# Fitting an antibody to the helical face of HPr

The surface this antibody covered was made of helices and their adjoining loops, with lysines along one stretch and several acidic residues along another. It belonged to HPr, the phosphocarrier protein of the phosphotransferase system, from Gammaproteobacteria. All structures and binding effects described here were inferred by computation, not observed in experiments.

Target sequence: MLKKTLTIINQLGLHARAATKLVKLASQFESSIQVKRREREVNGKSIMGVMLLAAAKGSQIELIVNGADETSAMSELCHLIQNGFGEEK

Starting antibody variable domains: VH: QVQLVQSGAEVKKPGSSVKVSCKASGGNFSSEATHWVRQAPGQGLEWIGRIILFFGLLNYNQKFKGRATITADKSTSTAYMELSSLRSEDTAVYYCARKNVKYGIALSYWGQGTLVTVSS VL: QIQLTQSPSSLSASVGDRVTITCSASSSVYNIYWYQQKPGKAPKAWIYYTSKLVSGVPSRFSGSGSGTDYTLTISSLQPEDFATYYCQQLDYYPWTFGGGTKVEIK

Predicted complex (target, then binder):
């Protein structure tokens, strides 16, 4: 199990397009992926779940990744988020 | 089943540039990474970088920063790697590669390789 | 970046021999991947997640290790196993390969 805290850096935050990218990337991995913000922990493979976080620019989220491919999953998800989902920052 | 077909061998002079193409069939070109790896004659493998169009991800080995440019064209399912300011030590076989998700992130699909020879 | 040091760089062995190749990382990694390459050919994925065999890889191959020290073992070397073997780490960018171990017939 791996945990890592990341800051949302893109201007629009974890809105529909960014959430779709997160979910689509997370779904490529066998590992379970949870995304936590404040008191809410959601399934990182669920668009409905991820949208419920309402994580704006500057918000901190925690990735919780567990499984056989957890190191690869954490690495790729971190790169996506740290790249601002390929959006304006 | 993924197939990767690369452009043909090239002979270049020092200081010039080369652009190698990699046409993919099968899989999901836009959401799957295309990696570039090179191998100098009689030597080991060296990762150059990767691109994933859908996610807007582009990563380079710092060794090639400023000289390598990786791009992709979704409409033709073709990735490109351009290396500028060529030197004799850039003589190598250049491969494109893609993972098979069945084997985690191991690079299981490889192009046939493109020999780039840099000679004065 | 993480350096992978393979040992030996080359070896000569007879058919039927037990062969062990090592891959040492400059700092701890979670997994090592192994590739087999024959002359003039692209590398083939061989072992993933340290110890799992890619489909079609003979059971005489095994992988093990943790932290910084990893091995590939061939329990009884066969003529088709003469190749160069590369280890790779994929946990940290840049992705790095070992220098390779060439296995030759004695």
């Amino acid at each position: 199990m791996l945990k890592k805290t990341l800051t949302i850096i893109n201007q629009l935050g974890l809105h529909a397009r960014a959430a779709t990218k997160l979910v689509k990337l997370a779904s490529q991995f066998e590992s379970s992926i949870q995304v936590k913000r404040r008191e809410r922990e959601v399934n990182g493979k669920s668009i409905m779940g991820v949208m419920l976080l309402a994580a704006a620019k500057g918000s901190q989220i925690e990735l919780i990744v567990n499984g056989a491919d957890e190191t690869s999953a954490m690495s790729e998800l971190c790169h996506l988020i740290q790249n601002g989902f390929g959006e304006e920052k | 089943q993924v197939q990767l077909v690369q452009s043909g061998a090239e002979v270049k002079k020092p200081g010039s540039s080369v652009k190698v193409s990699c046409k993919a069939s099968g899989g999901n070109f836009s959401s799957e990474a295309t990696h570039w790896v090179r191998q100098a004659p009689g030597q080991g493998l060296e990762w150059i970088g990767r691109i994933i169009l859908f996610f807007g991800l582009l990563n380079y080995n710092q060794k090639f920063k400023g000289r390598a440019t990786i791009t992709a064209d979704k409409s033709t399912s073709t990735a490109y790697m351009e290396l500028s300011s060529l030197r004799s030590e850039d003589t190598a076989v250049y491969y494109c590669a893609r993972k098979n998700v069945k084997y985690g992130i191991a690079l299981s699909y490889w192009g046939q390789g493109t020999l780039v020879t840099v000679s004065s | 970046q993480i350096q992978l040091t393979q040992s030996p760089s080359s070896l000569s062995a007879s058919v039927g021999d037990r062969v062990t190749i090592t891959c040492s990382a400059s700092s701890s990694v979670y997994n090592i991947y192994w590739y087999q390459q024959k002359p003039g050919k692209a590398p083939k994925a061989w072992i993933y997640y340290t110890s799992k065999l890619v489909s079609g890889v003979p059971s005489r191959f095994s992988g093990s290790g943790s932290g910084t020290d990893y091995t590939l073992t061939i329990s009884s070397l066969q003529p088709e196993d003469f190749a160069t073997y590369y280890c790779q780490q994929l946990d940290y960018y840049p992705w790095t390969f070992g220098g390779g171990t060439k296995v030759e017939i004695k």

Numbering runs sequentially along each chain and follows no antibody convention. Each variant was built on the working design, meaning the best so far, and compared with it.

## Around the binding site

Per the model, heavy-chain L57H/K99M probably impaired recognition of HPr. Heavy-chain Leu57 had rested against HPr's His79 and Asn83, while Lys99 had grazed the target's Gln28. The variant made one position more polar and removed a charge from the other, but it could not be placed reliably on HPr, and neither edit could be blamed alone.

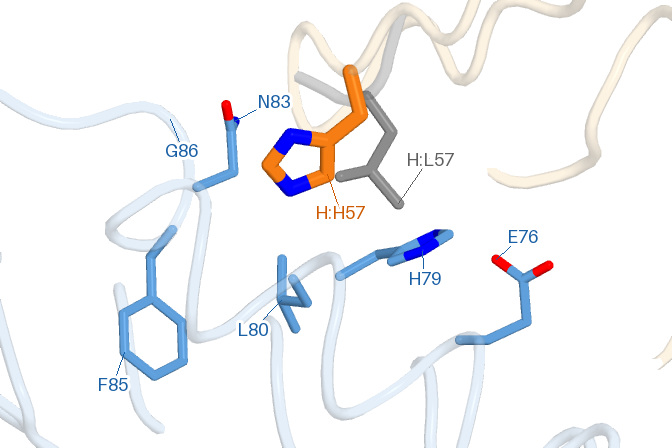
Heavy-chain L57H laid onto the earlier pose near HPr's His79 and Asn83, with the old side chain gray, the new one orange and target residues blue. The close-ups each come from a single predicted structure, whose polar contacts are dashed; the discussion ignores those that don't recur across predictions.

Light-chain D91N rendered the antibody a less potent binder in the prediction. Asp91, in the CDR-L3 loop, had formed a hydrogen bond with HPr's Thr71. Asparagine has nearly the same shape, so the negative charge, or aspartate's strength as a hydrogen-bond acceptor, may have mattered. No dependable structure emerged to check that idea.

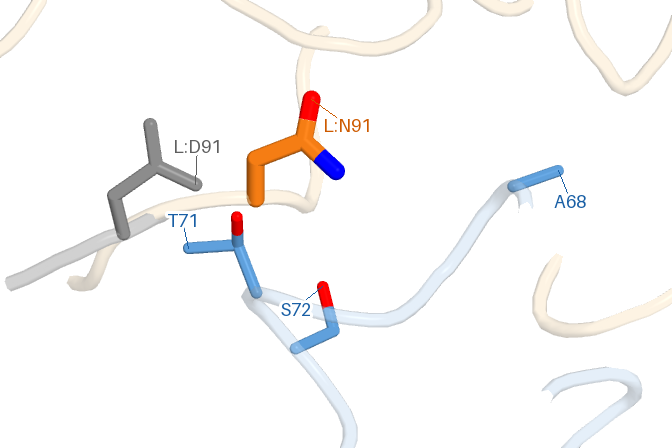
Light-chain D91N beside HPr's Ala68, Thr71 and Ser72.

After heavy-chain F54S, modelled binding moved downward relative to the working design. Phe54, in CDR-H2, had lain against HPr's Lys21 and Lys24. Lysine carries its charge on a long hydrocarbon stem that an aromatic ring can cover. Serine was probably too small for that job, although the variant's placement was uncertain.

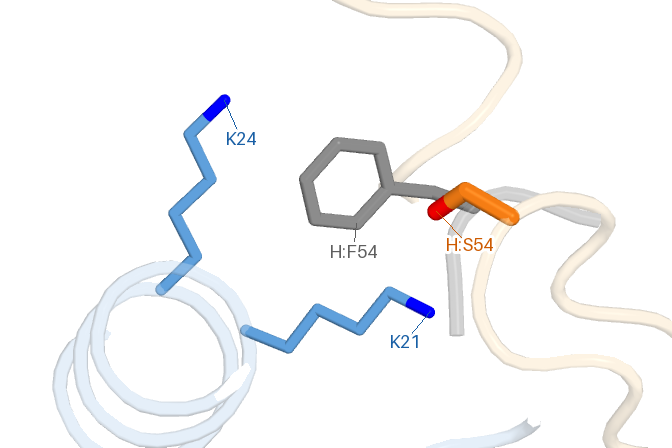
Heavy-chain F54S beside HPr's Lys21 and Lys24.

Heavy-chain I105L with light-chain D91T was predicted to perform worse than the working design. Ile105 had packed against HPr's Ser72, next to the threonine that Asp91 bonded to. One edit moved a branch point and the other removed a charge, and without a trustworthy pose their effects remained unexplained.

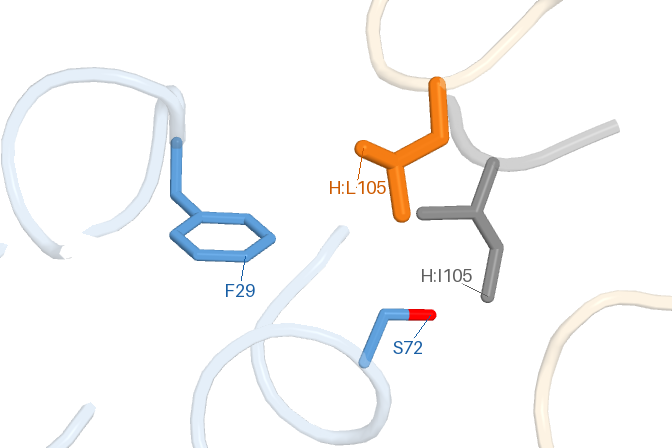
Heavy-chain I105L near HPr's Phe29 and Ser72.

For heavy-chain F54D with light-chain D91L, computed binding went down. The pair removed both the ring against HPr's lysines and the side chain bonded to its Thr71. No clear binding arrangement resulted, as with the earlier single edits at these positions.

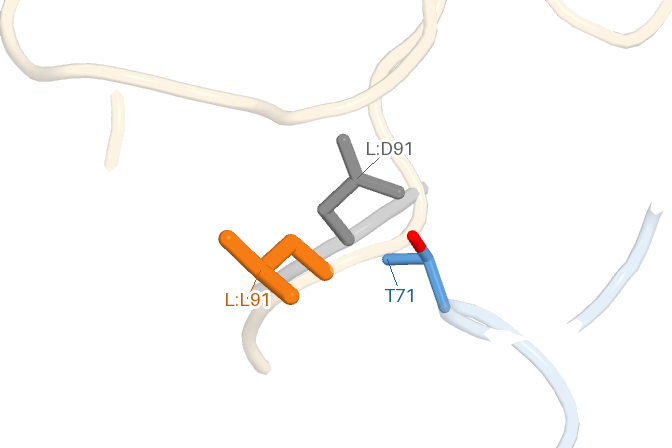
Light-chain D91L beside HPr's Thr71.

According to the model, light-chain Y49N/D91S probably weakened recognition of the target. Tyr49 had leaned on HPr's Asp69, near the contact between Asp91 and the target's Thr71. The shorter replacements may have failed to reach this patch, but the pose was too uncertain to tell. The starting antibody remained the working design.

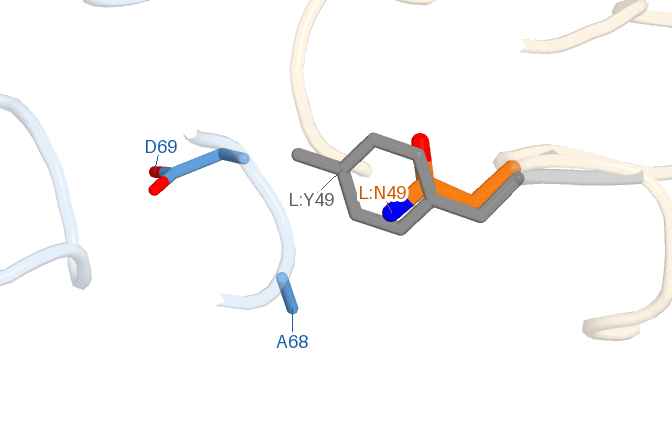
Light-chain Y49N laid onto the earlier pose near HPr's Ala68 and Asp69.

## The heavy chain near HPr's Gln28 and Ser72

Heavy-chain E32I/I105Q made the antibody a more potent predicted binder, and both edits were carried forward. Glu32 had made no lasting contact, whereas Ile32 brushed HPr's Gln28. Gln105 packed against the target's Ser72, as isoleucine had. Elsewhere, light-chain Tyr49 gained a hydrogen bond to HPr's Asp69, and light-chain Asp91 settled against its Thr71. Shedding an unpaired charge or offering an amide to a polar surface could have helped, but the edits were never separated.

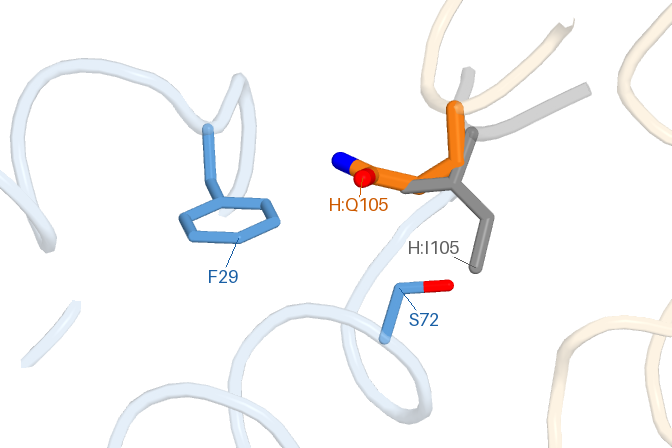
Heavy-chain I105Q near HPr's Phe29 and Ser72.

Modelled binding moved neither up nor down after heavy-chain V101Q. Valine had only skimmed HPr's Gln28, and the longer glutamine packed against it. That closer contact brought no clear benefit, so the working design kept valine.

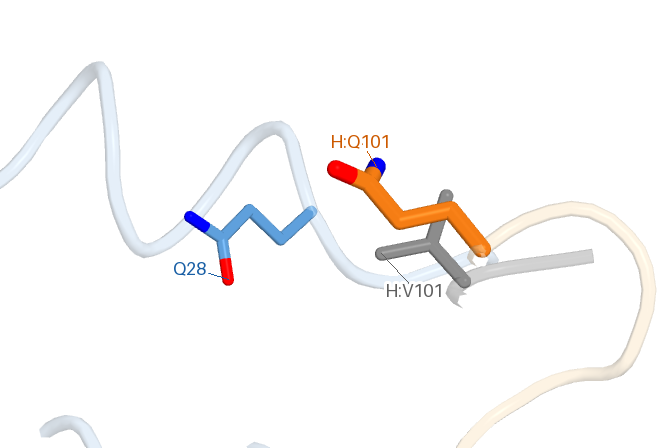
Heavy-chain V101Q beside HPr's Gln28.

## The HPr helix carrying Glu76 and His79

The heavy-chain L57E variant performed worse than the working design in the model. Glutamate retained leucine's contact with HPr's His79. Heavy-chain Val101 also packed against the target's Gln28, and light-chain Lys52 gained a salt bridge to its Glu30, so the contacts alone did not explain the decline. Plausibly, an acid was costly to bury so near HPr's Glu76.

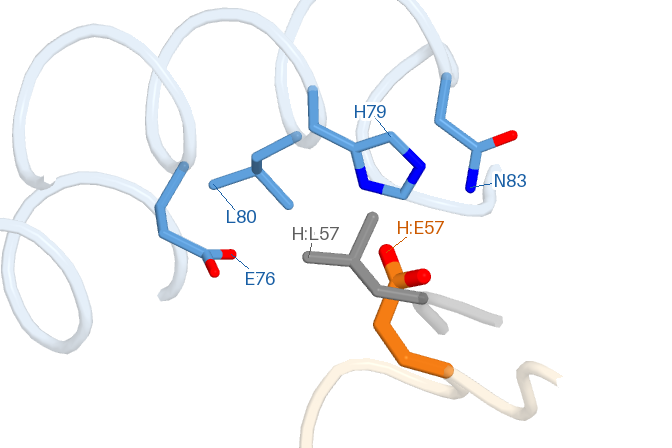
Heavy-chain L57E among HPr's Glu76, His79, Leu80 and Asn83.

With heavy-chain L57M/Q105R, predicted binding fell. Met57 kept the contact with HPr's His79 and reached its Glu76. Arg105 stayed against the target's Ser72, adding a hydrogen bond there and a salt bridge to Glu76. Meanwhile, light-chain Tyr93 lost its packing against HPr's His79. That loss, or the cost of holding flexible side chains still, may have outweighed the new contacts.

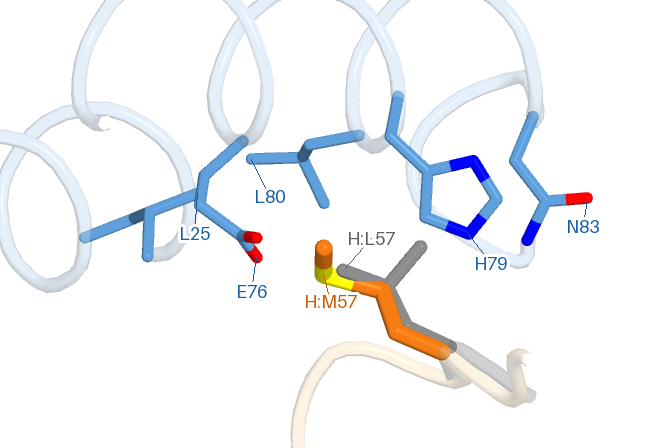
Heavy-chain L57M near HPr's Glu76 and His79.

## From HPr's lysines to its acidic patch

Per the model, heavy-chain S31E probably enhanced recognition of HPr, and it joined the working design. Ser31 had bonded to the target's Gln28 through its backbone. Glu31 preserved that hydrogen bond while its side chain packed against HPr's Lys24 and formed a salt bridge with it. The likely advantage was a complementary charge added without giving up an existing contact.

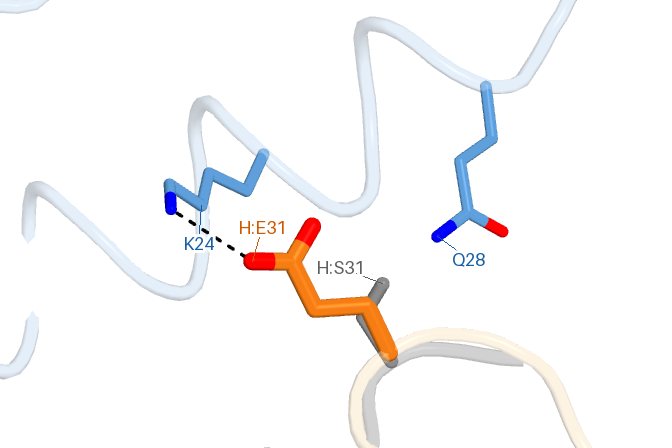
Heavy-chain S31E beside HPr's Lys24 and Gln28.

Heavy-chain Q105Y with light-chain Y93T left the antibody far less potent in computed binding. Tyr105 exchanged glutamine's contact with HPr's Ser72 for packing against its Phe29 and Glu76, with a hydrogen bond to the latter. Light-chain Tyr93 had bonded to that same glutamate and rested on the target's His79, but Thr93 made no persistent contact. Losing the light-chain ring was a plausible cause, though the bulkier heavy-chain residue could also have hurt.

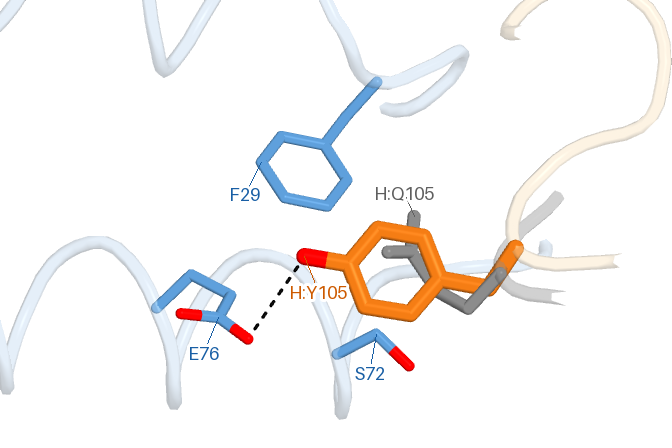
Heavy-chain Q105Y among HPr's Phe29, Ser72 and Glu76.

After heavy-chain V101Q with light-chain Y30K, predicted binding moved sharply upward, and both edits entered the working design. Where valine had made only glancing contact, Gln101 packed against HPr's Gln28 and hydrogen-bonded to the backbone of its Ser27. Light-chain Tyr30 had sat against the target's Thr71, whereas Lys30 reached its Ala68 and Glu70, forming a salt bridge with the glutamate. Light-chain Tyr92 took up contact with HPr's Thr71.

Because V101Q alone had changed little, the lysine's match to this acidic patch was an attractive explanation. However, the working design had since acquired S31E, and Gln101 now made a bond it had lacked, so the credit could not be divided.

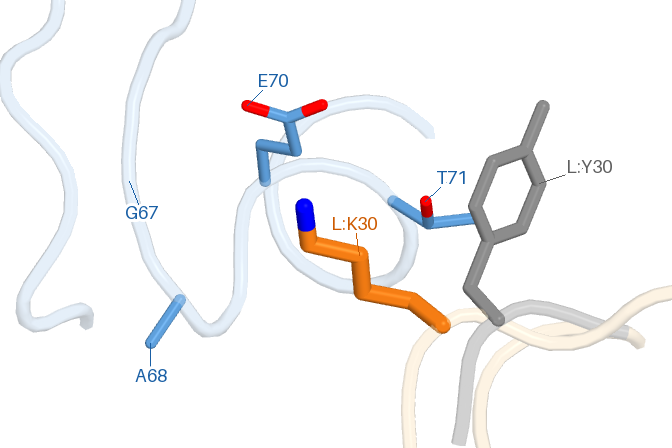
Light-chain Y30K near HPr's Ala68, Glu70 and Thr71.

## CDR-L3 at HPr's Thr71

Heavy-chain L58Q with light-chain D91L was predicted to perform far worse than the working design. Heavy-chain position 58 had no stable contact before or after. Leu91 packed against HPr's Thr71, as aspartate had, and added a backbone hydrogen bond to its Ser72. The losses lay in the heavy chain, where Phe55 left the target's Leu80, and Gly56 and Lys99 lost their respective hydrogen bonds to HPr's Asn83 and Gln28. This suggested a shift in how the antibody sat, which either edit might have caused.

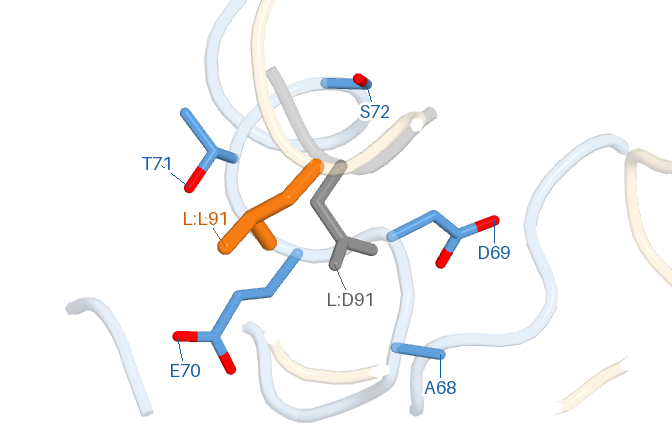
Light-chain D91L near HPr's Thr71 and Ser72, with the old binder laid onto the new pose.

For light-chain Y92Q, computed binding stayed about level, and the edit was not kept. Gln92 gave up tyrosine's contact with HPr's Thr71, but light-chain Lys30 packed against that threonine and light-chain Asp91 hydrogen-bonded to it. Light-chain Leu90 also gained a backbone bond to the target's Ser72. These neighbors may have made up the difference.

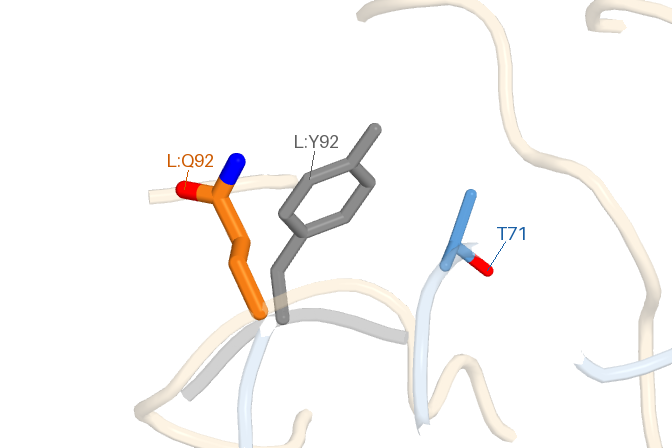
Light-chain Y92Q beside HPr's Thr71.

## The whole interface

The best design overall carried heavy-chain S31E/E32I/V101Q/I105Q and light-chain Y30K. Its predicted binding was far better than the starting antibody's, and its interface was modelled with confidence.

Final sequence: VH: QVQLVQSGAEVKKPGSSVKVSCKASGGNFSEIATHWVRQAPGQGLEWIGRIILFFGLLNYNQKFKGRATITADKSTSTAYMELSSLRSEDTAVYYCARKNQKYGQALSYWGQGTLVTVSS VL: QIQLTQSPSSLSASVGDRVTITCSASSSVKNIYWYQQKPGKAPKAWIYYTSKLVSGVPSRFSGSGSGTDYTLTISSLQPEDFATYYCQQLDYYPWTFGGGTKVEIK

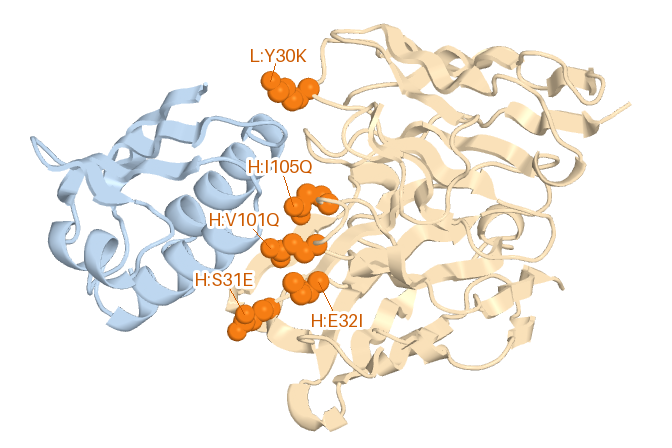
The final complex, with HPr pale blue, the antibody pale orange and side chains that differ from the start shown as orange spheres.

At HPr's Lys21 and Lys24, the predictions favored an aromatic ring at heavy-chain 54 and an acid at heavy-chain 31. Along the target's Ser27 to Phe29, the preferred design used long polar side chains, with heavy-chain Lys99, Gln101 and Gln105 all making hydrogen bonds. It met HPr's acidic residues with light-chain Lys30 at Glu70, light-chain Tyr49 at Asp69 and light-chain Tyr93 at Glu76, though none of these was edited alone. Heavy-chain Phe55 supplied broad nonpolar packing and heavy-chain Arg50 a salt bridge to HPr's Glu76, but neither was varied.

The predictions also favored keeping leucine at heavy-chain 57 and aspartate at light-chain 91, since every variant that replaced either fared worse, while light-chain 92 tolerated glutamine. They argued against a small polar residue at heavy-chain 54, an acid at heavy-chain 57, and assuming that a new salt bridge would by itself improve a design.